Biochemist: A lone cysteine lies in the first helix of our target, ribonuclease VapC from unclassified Betaproteobacteria, facing a 91-residue minibinder.

The target is: MPISPRTLAATCASASVPGAIVDSGALVAWFNRRDRHHARVRAYLDGFRGELVTTWPVLVETVHLLPTRLGVAFLQWVNAGGVTIHEMPPDSIATIATLVAKYADNAMDVTDASLLWLADRSGVSDMITIDDAHFAAYRTPGGKALRNLI

The starting binder is: SELEEEIVEYLKNLSDEELKEFLKEFLEIVKEEVEKTAKSKEEKVIKYSQISFAAEKILRKVERLEDVPDSHKQIANLLLNALYRLVDESR

The predicted pose of the binder on its target:
Amino acid sequence: MPISPRTLAATCASASVPGAIVDSGALVAWFNRRDRHHARVRAYLDGFRGELVTTWPVLVETVHLLPTRLGVAFLQWVNAGGVTIHEMPPDSIATIATLVAKYADNAMDVTDASLLWLADRSGVSDMITIDDAHFAAYRTPGGKALRNLI
Amino acid sequence: SELEEEIVEYLKNLSDEELKEFLKEFLEIVKEEVEKTAKSKEEKVIKYSQISFAAEKILRKVERLEDVPDSHKQIANLLLNALYRLVDESR
Repeated sequence: MPISPRTLAATCASASVPGAIVDSGALVAWFNRRDRHHARVRAYLDGFRGELVTTWPVLVETVHLLPTRLGVAFLQWVNAGGVTIHEMPPDSIATIATLVAKYADNAMDVTDASLLWLADRSGVSDMITIDDAHFAAYRTPGGKALRNLI
Repeated sequence: SELEEEIVEYLKNLSDEELKEFLKEFLEIVKEEVEKTAKSKEEKVIKYSQISFAAEKILRKVERLEDVPDSHKQIANLLLNALYRLVDESR
């Protein structure tokens, strides 16, 4: 089939929307069956069929919080497509700085800010986290609240 | 998908000028379709966001291919900036 700008537009308009943004706490709990939240996260995610999306800061934090053997398994799973790591261009740094400053009283870190940036950029507000209270206070740059699916 | 992979390969092989013209036309088609079909500000934001995110995924796949020049990345970034500006303006 000949490729045209209309082909790209139709493809983008019909593309599946990511099913959820996932944070590091949920990924750690999923991969470590000793984690106190493992059963909760597993009950939801083992049947989840949508695309999971997250950021490089979440990948780094997840590996940091897992024992090495599980961190390697997690990286292999990411490499096989288990979660999509969305690239953060350098111009996202301004948004990150604004968010961290705005939520300084909540001690928002770069990892949290990266998820708010991703939610704003993707239009996805559904999130998978073990820490409902932590994210309940945050709003994306566009003013949207995140909804925890678990 | 197979079609998505065909698109990625096609875009990889465009010259800078061909890519610029392709993406300019793509942008105009997206604007025309969203403005024609969206029934509210909220729907407009959603449609632009979803299309922009999908376009970004495709353009990033092109950039990860071997022998893709930095100028293709720069051109793709100009498109993505324009798309996300449309999202902001629709709010």

Structural biologist: All structures and binding effects here are computed, and would need experiments to confirm them. Each mutant is compared with the template, the best design so far.

Biochemist: What does A54G do in binder helix 3?

Structural biologist: It comes out behind in the prediction. Alanine rests against that cysteine, target C12, whereas glycine hardly reaches it. Losing the methyl probably costs both packing and helix stability.

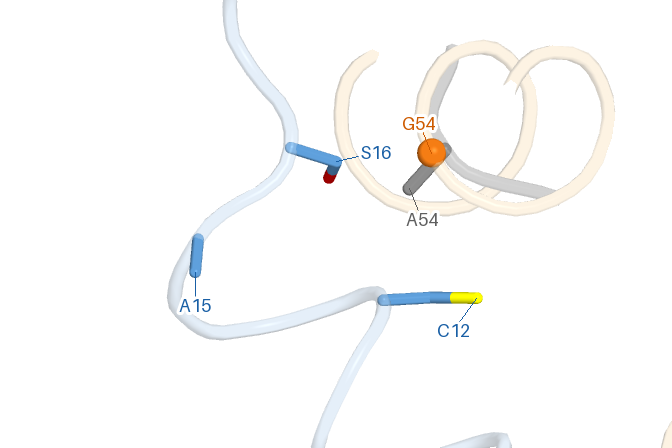
A54G near target C12, A15 and S16, with the old side chain gray, the new one orange and target residues blue. Only one of the repeated predictions is pictured each time, with dashes for its possible hydrogen bonds; some don't hold up in repeat predictions, and the text doesn't count them.

Biochemist: And I7L+E25T+E56I?

Structural biologist: That mutant also falls behind. Binder positions 7 and 25 keep their partners, but I56 loses glutamate's hydrogen bond to target H86 and salt bridge to R121. Those losses may explain it, though no substitution is isolated.

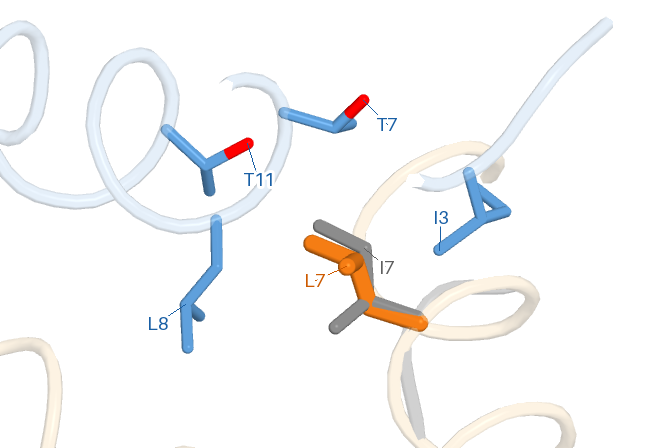
I7L beside target I3, T7, L8 and T11, with the old binder laid onto the new pose.

Biochemist: How about I29G+E56R+Y84F?

Structural biologist: Far behind, with no reliable placement of the binder. Glycine removes a side chain covering target P5, R6 and A9, and arginine would bring positive charge near target R121. Either could hurt.

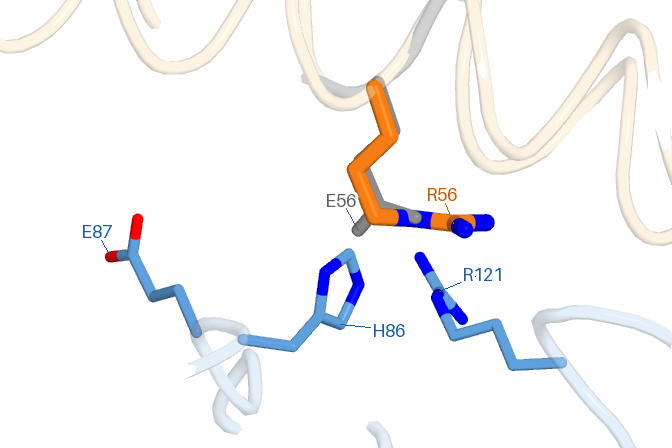
E56R near target H86, E87 and R121, laid onto the template's pose.

Biochemist: What happens with F26H+F53E+N81R?

Structural biologist: The prediction puts it far behind, again without a trustworthy pose. In the template, F26 covers target L8, A9 and C12, while F53 sits among target P18, H86, L118 and S122. Polar replacements presumably suit these partly greasy surfaces poorly.

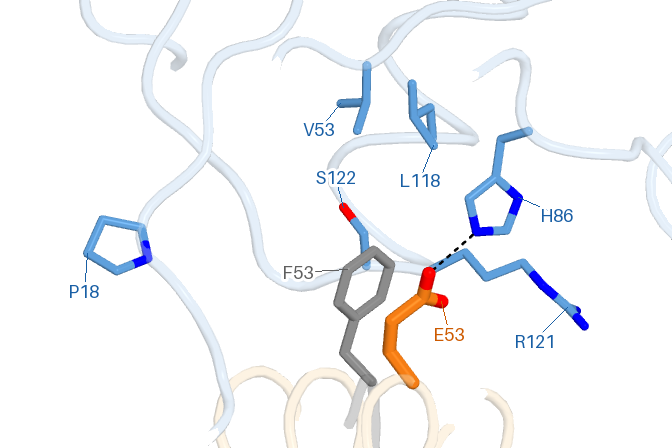
F53E among target P18, V53, H86, L118, R121 and S122.

Biochemist: And D16A+F22Y+Q50H?

Structural biologist: It comes out ahead and becomes the template. In helix 2, Y22 retains the ring's packing against target I3, S4, P5 and L8, and adds hydrogen bonds to the backbone of I3 and S4. Binder H50 touches target V17 as glutamine does, and position 16 has no lasting contact either way. The new hydroxyl is a plausible contributor, but the substitutions arrive together.

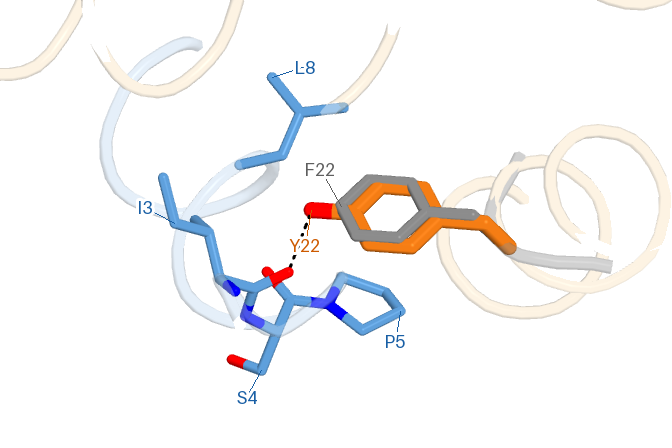
F22Y beside target I3, S4, P5 and L8.

Biochemist: Where does Y10K+Y22L+I51F land?

Structural biologist: Behind. Binder L22 gives up those hydrogen bonds and the contact with target L8, and K10 loses target P2. New contacts, including binder F51 against target A9, apparently fail to compensate.

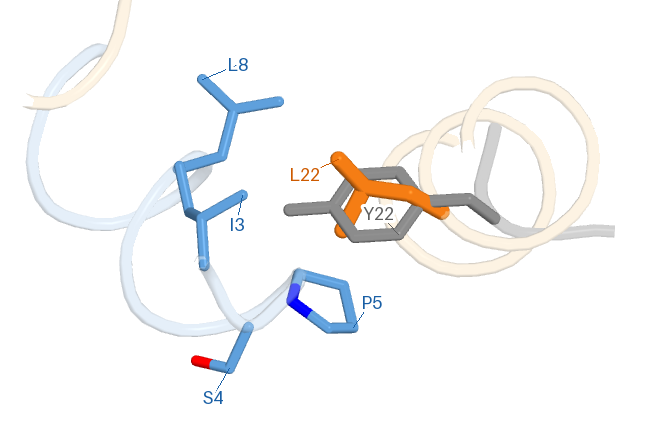
Y22L beside target I3, S4, P5 and L8.

Biochemist: What about L3M in helix 1?

Structural biologist: This mutant comes out far behind. Leucine leans on target T7, while methionine leaves the binder's placement uncertain. That modest contact doesn't explain so large a drop.

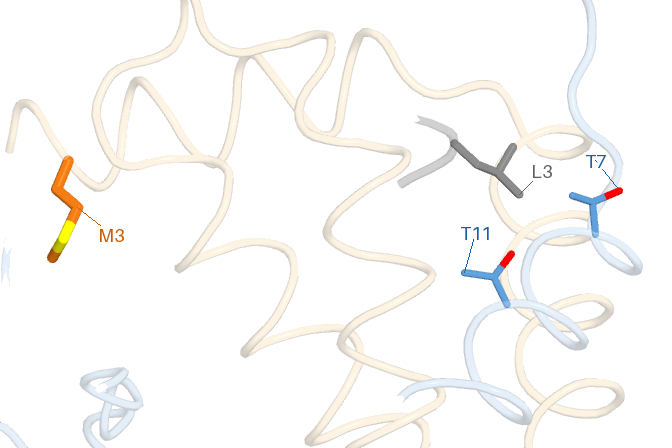
L3M near target T7 and T11, laid onto the template's pose.

Biochemist: And K57R in helix 3?

Structural biologist: Ahead in the prediction, so it carries forward. Arginine preserves lysine's salt bridge to target E51, perhaps with better geometry. Meanwhile binder H50 leaves target V17 and hydrogen-bonds to the backbone of C12 and A13, so the benefit could be indirect.

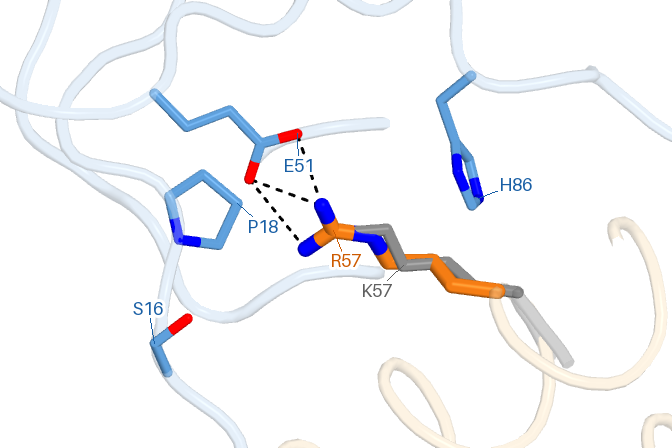
K57R near target S16, P18, E51 and H86.

Biochemist: How does S49Q+R64K+K73R fare?

Structural biologist: It moves ahead, and all three substitutions join the template. Where serine only grazes target R121, the longer Q49 hydrogen-bonds to the backbone of target D120 and rests against G123. Binder K64 turns a glancing contact with target E87 into a salt bridge. Position 73 has no stable partner before or after.

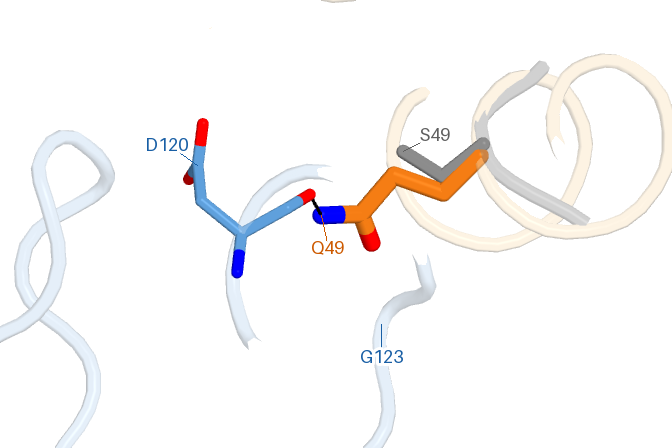
S49Q beside target D120 and G123.

Biochemist: What does F53M do?

Structural biologist: It falls far behind. Methionine still touches target H86 and S122 but loses P18, L118 and R121. Nearby, binder E56 lets go of target H86, and binder R57 of target E51. The broad, rigid ring seems to seat this part of helix 3, supporting the polar contacts around it.

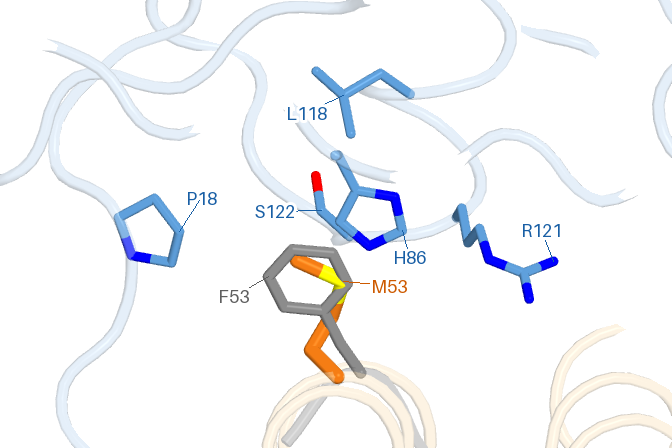
F53M among target P18, H86, L118, R121 and S122.

Biochemist: And Y22F+E42M+I58L?

Structural biologist: The prediction places it far behind, and the pose shifts. Without its hydroxyl, binder position 22 loses the hydrogen bonds to target I3 and S4, while L58 loosens the contact with target L8. Binder M42 reaches a new target patch, Q76, W77 and A80, but F53 loses target H86. The new packing may compete with the original seating.

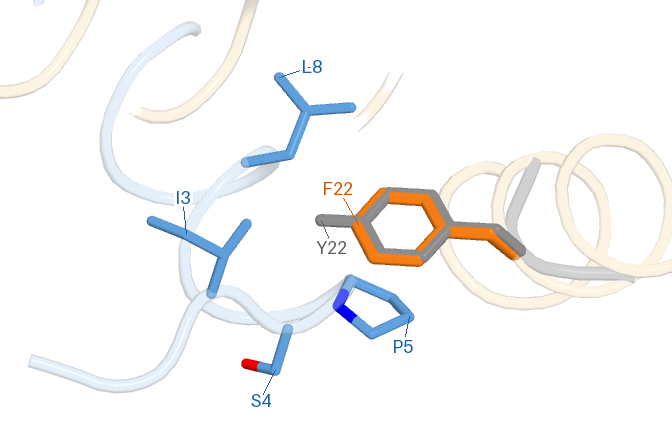
Y22F beside target I3, S4, P5 and L8, with the old binder laid onto the new pose.

Biochemist: What about E6I+Y10I+K64H?

Structural biologist: That one comes out behind. Binder I6 settles against target I3, but I10 reaches only target P2, where tyrosine spans M1, P2 and I3. Binder H64, shorter and mostly uncharged, loses the salt bridge to target E87. Both losses probably matter.

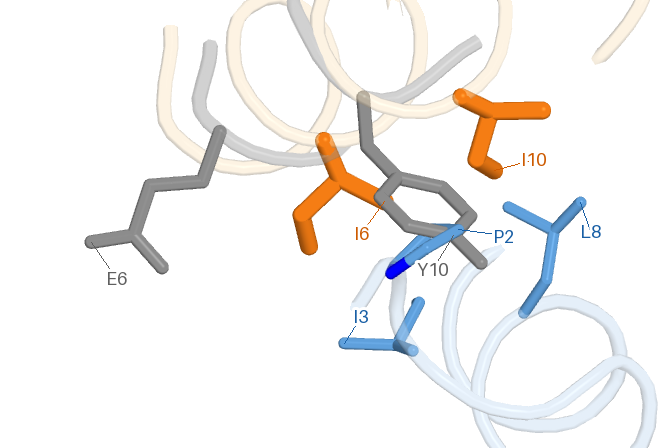
Y10I and E6I near target P2, I3 and L8, with the old binder laid onto the new pose.

Biochemist: How does Y10M+I29E+Y84G compare?

Structural biologist: It trails the template. Binder E29 gains a salt bridge to target R6, but binder E33 loses its own, so the pairing merely moves. Methionine at 10 misses target M1. In helix 4, G84 gives up tyrosine's packing against target R121 and its hydrogen bond to that residue's backbone, and may also weaken the helix.

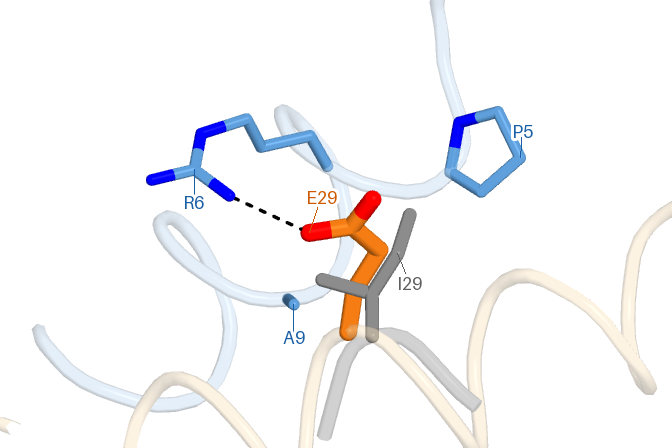
I29E beside target P5, R6 and A9.

Biochemist: And Q49Y+H50F+Y84E?

Structural biologist: Far behind, with the binder repositioned. Y49 trades target D120 and G123 for H86 and S122, and F50 trades target V17 for S16, G19 and V124. Binder E84 forms a salt bridge with target R121, yet F53 loses target P18, L118 and R121. The larger side chains may pry it from its seat.

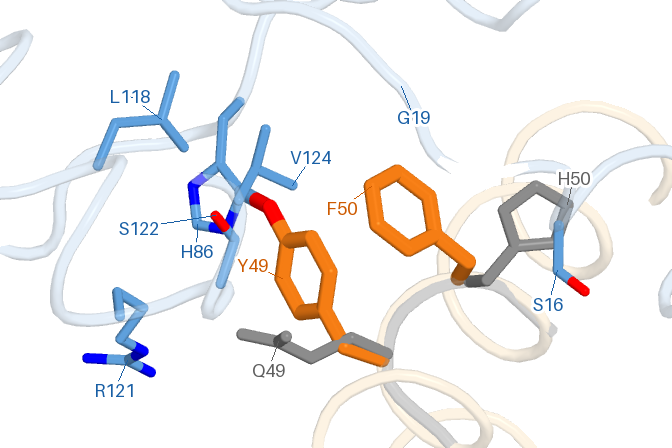
H50F and Q49Y near target S16, G19, H86, S122 and V124, with the old binder laid onto the new pose.

Biochemist: What does Q49S do alone?

Structural biologist: It comes out behind. Serine only brushes target R121, losing the hydrogen bond to D120 and the contact with G123. This reversal isolates position 49 and suggests that glutamine's reach is useful.

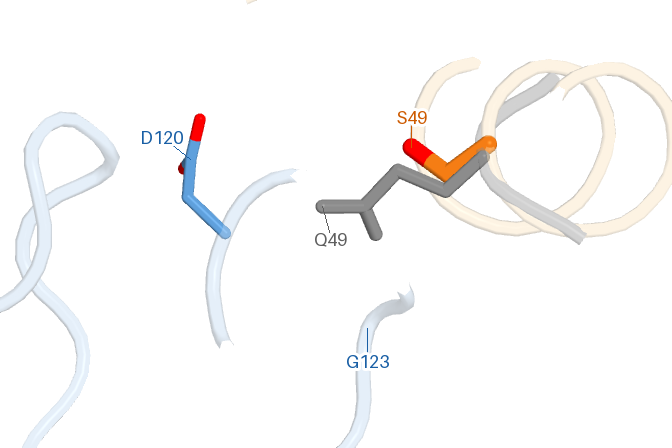
Q49S beside target D120 and G123.

Biochemist: And Q49S+R57K+D67G?

Structural biologist: That mutant lands far behind, with no dependable pose. It undoes two retained substitutions and puts glycine in a binder loop that has no steady hold on the target. The starting binder docks with S49 and K57, so added loop flexibility may contribute, but the contacts can't settle it.

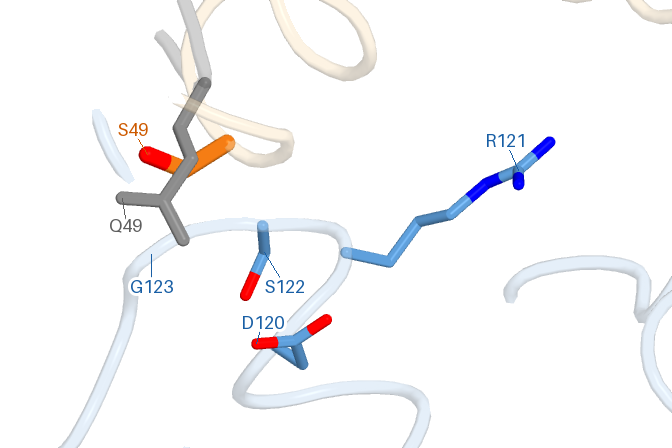
Q49S near target D120, R121, S122 and G123, laid onto the template's pose.

Biochemist: How about E42F+I51A+I58F?

Structural biologist: It comes out far behind in the prediction. Binder F42 gains target W77, and F58 extends from target L8 to T11 and C12. However, binder A51 loses isoleucine's packing against target C12 and A13, and K64 loses target E87. Added bulk apparently doesn't replace that fit.

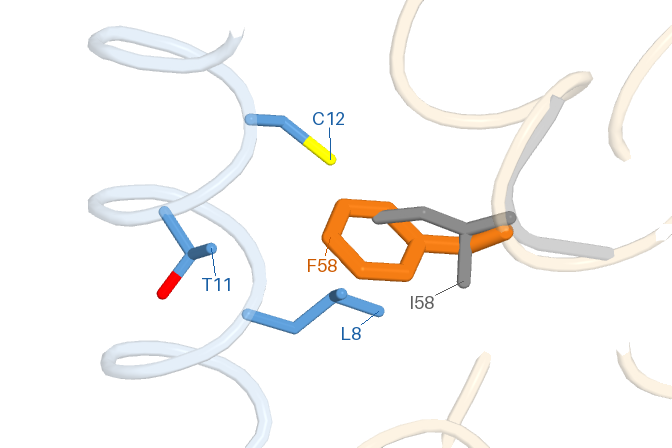
I58F beside target L8, T11 and C12, with the old binder laid onto the new pose.

Biochemist: Which design is best overall?

Structural biologist: The one carrying D16A+F22Y+S49Q+Q50H+K57R+R64K+K73R. It comes out far ahead of the start, with a confidently predicted interface.

Its sequence is: SELEEEIVEYLKNLSAEELKEYLKEFLEIVKEEVEKTAKSKEEKVIKYQHISFAAERILRKVEKLEDVPDSHRQIANLLLNALYRLVDESR

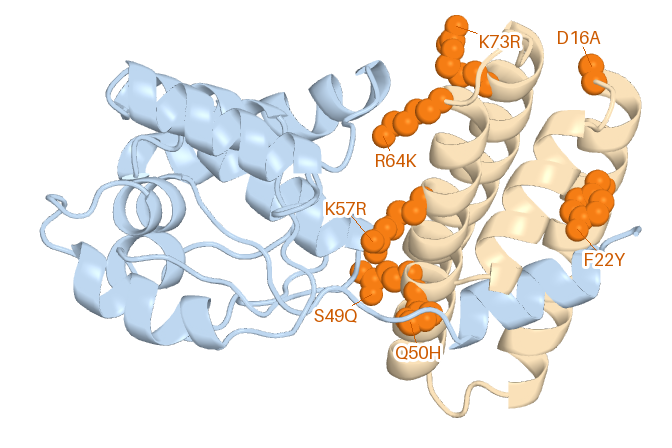
The final complex, with the target pale blue, the binder pale orange and side chains that differ from the start as orange spheres.

Biochemist: What does this target want from a binder?

Structural biologist: The predictions favor a hydrophobic face against the target's first helix, built from binder L3, I7, F26, I29, I51, A54 and I58. They favor tyrosines at binder positions 10 and 22 along the target's N terminus, and phenylalanine at 53 against target P18, H86 and L118.

Around that packing, they favor side chains that hydrogen-bond to the target's backbone, namely Y22, Q49 and Y84. They also favor matched charges: binder E56 with target R121, R57 with target E51, and K64 with target E87. Single substitutions support L3, Q49, F53, A54 and R57, while the rest is inferred from combined changes.

The predictions argue against replacing the ring at 53, trimming interface residues to glycine, or breaking those charge pairs. Bulky hydrophobics at binder positions 42, 49 and 50 also deserve caution, since the mutants carrying them gain new contacts but lose established ones.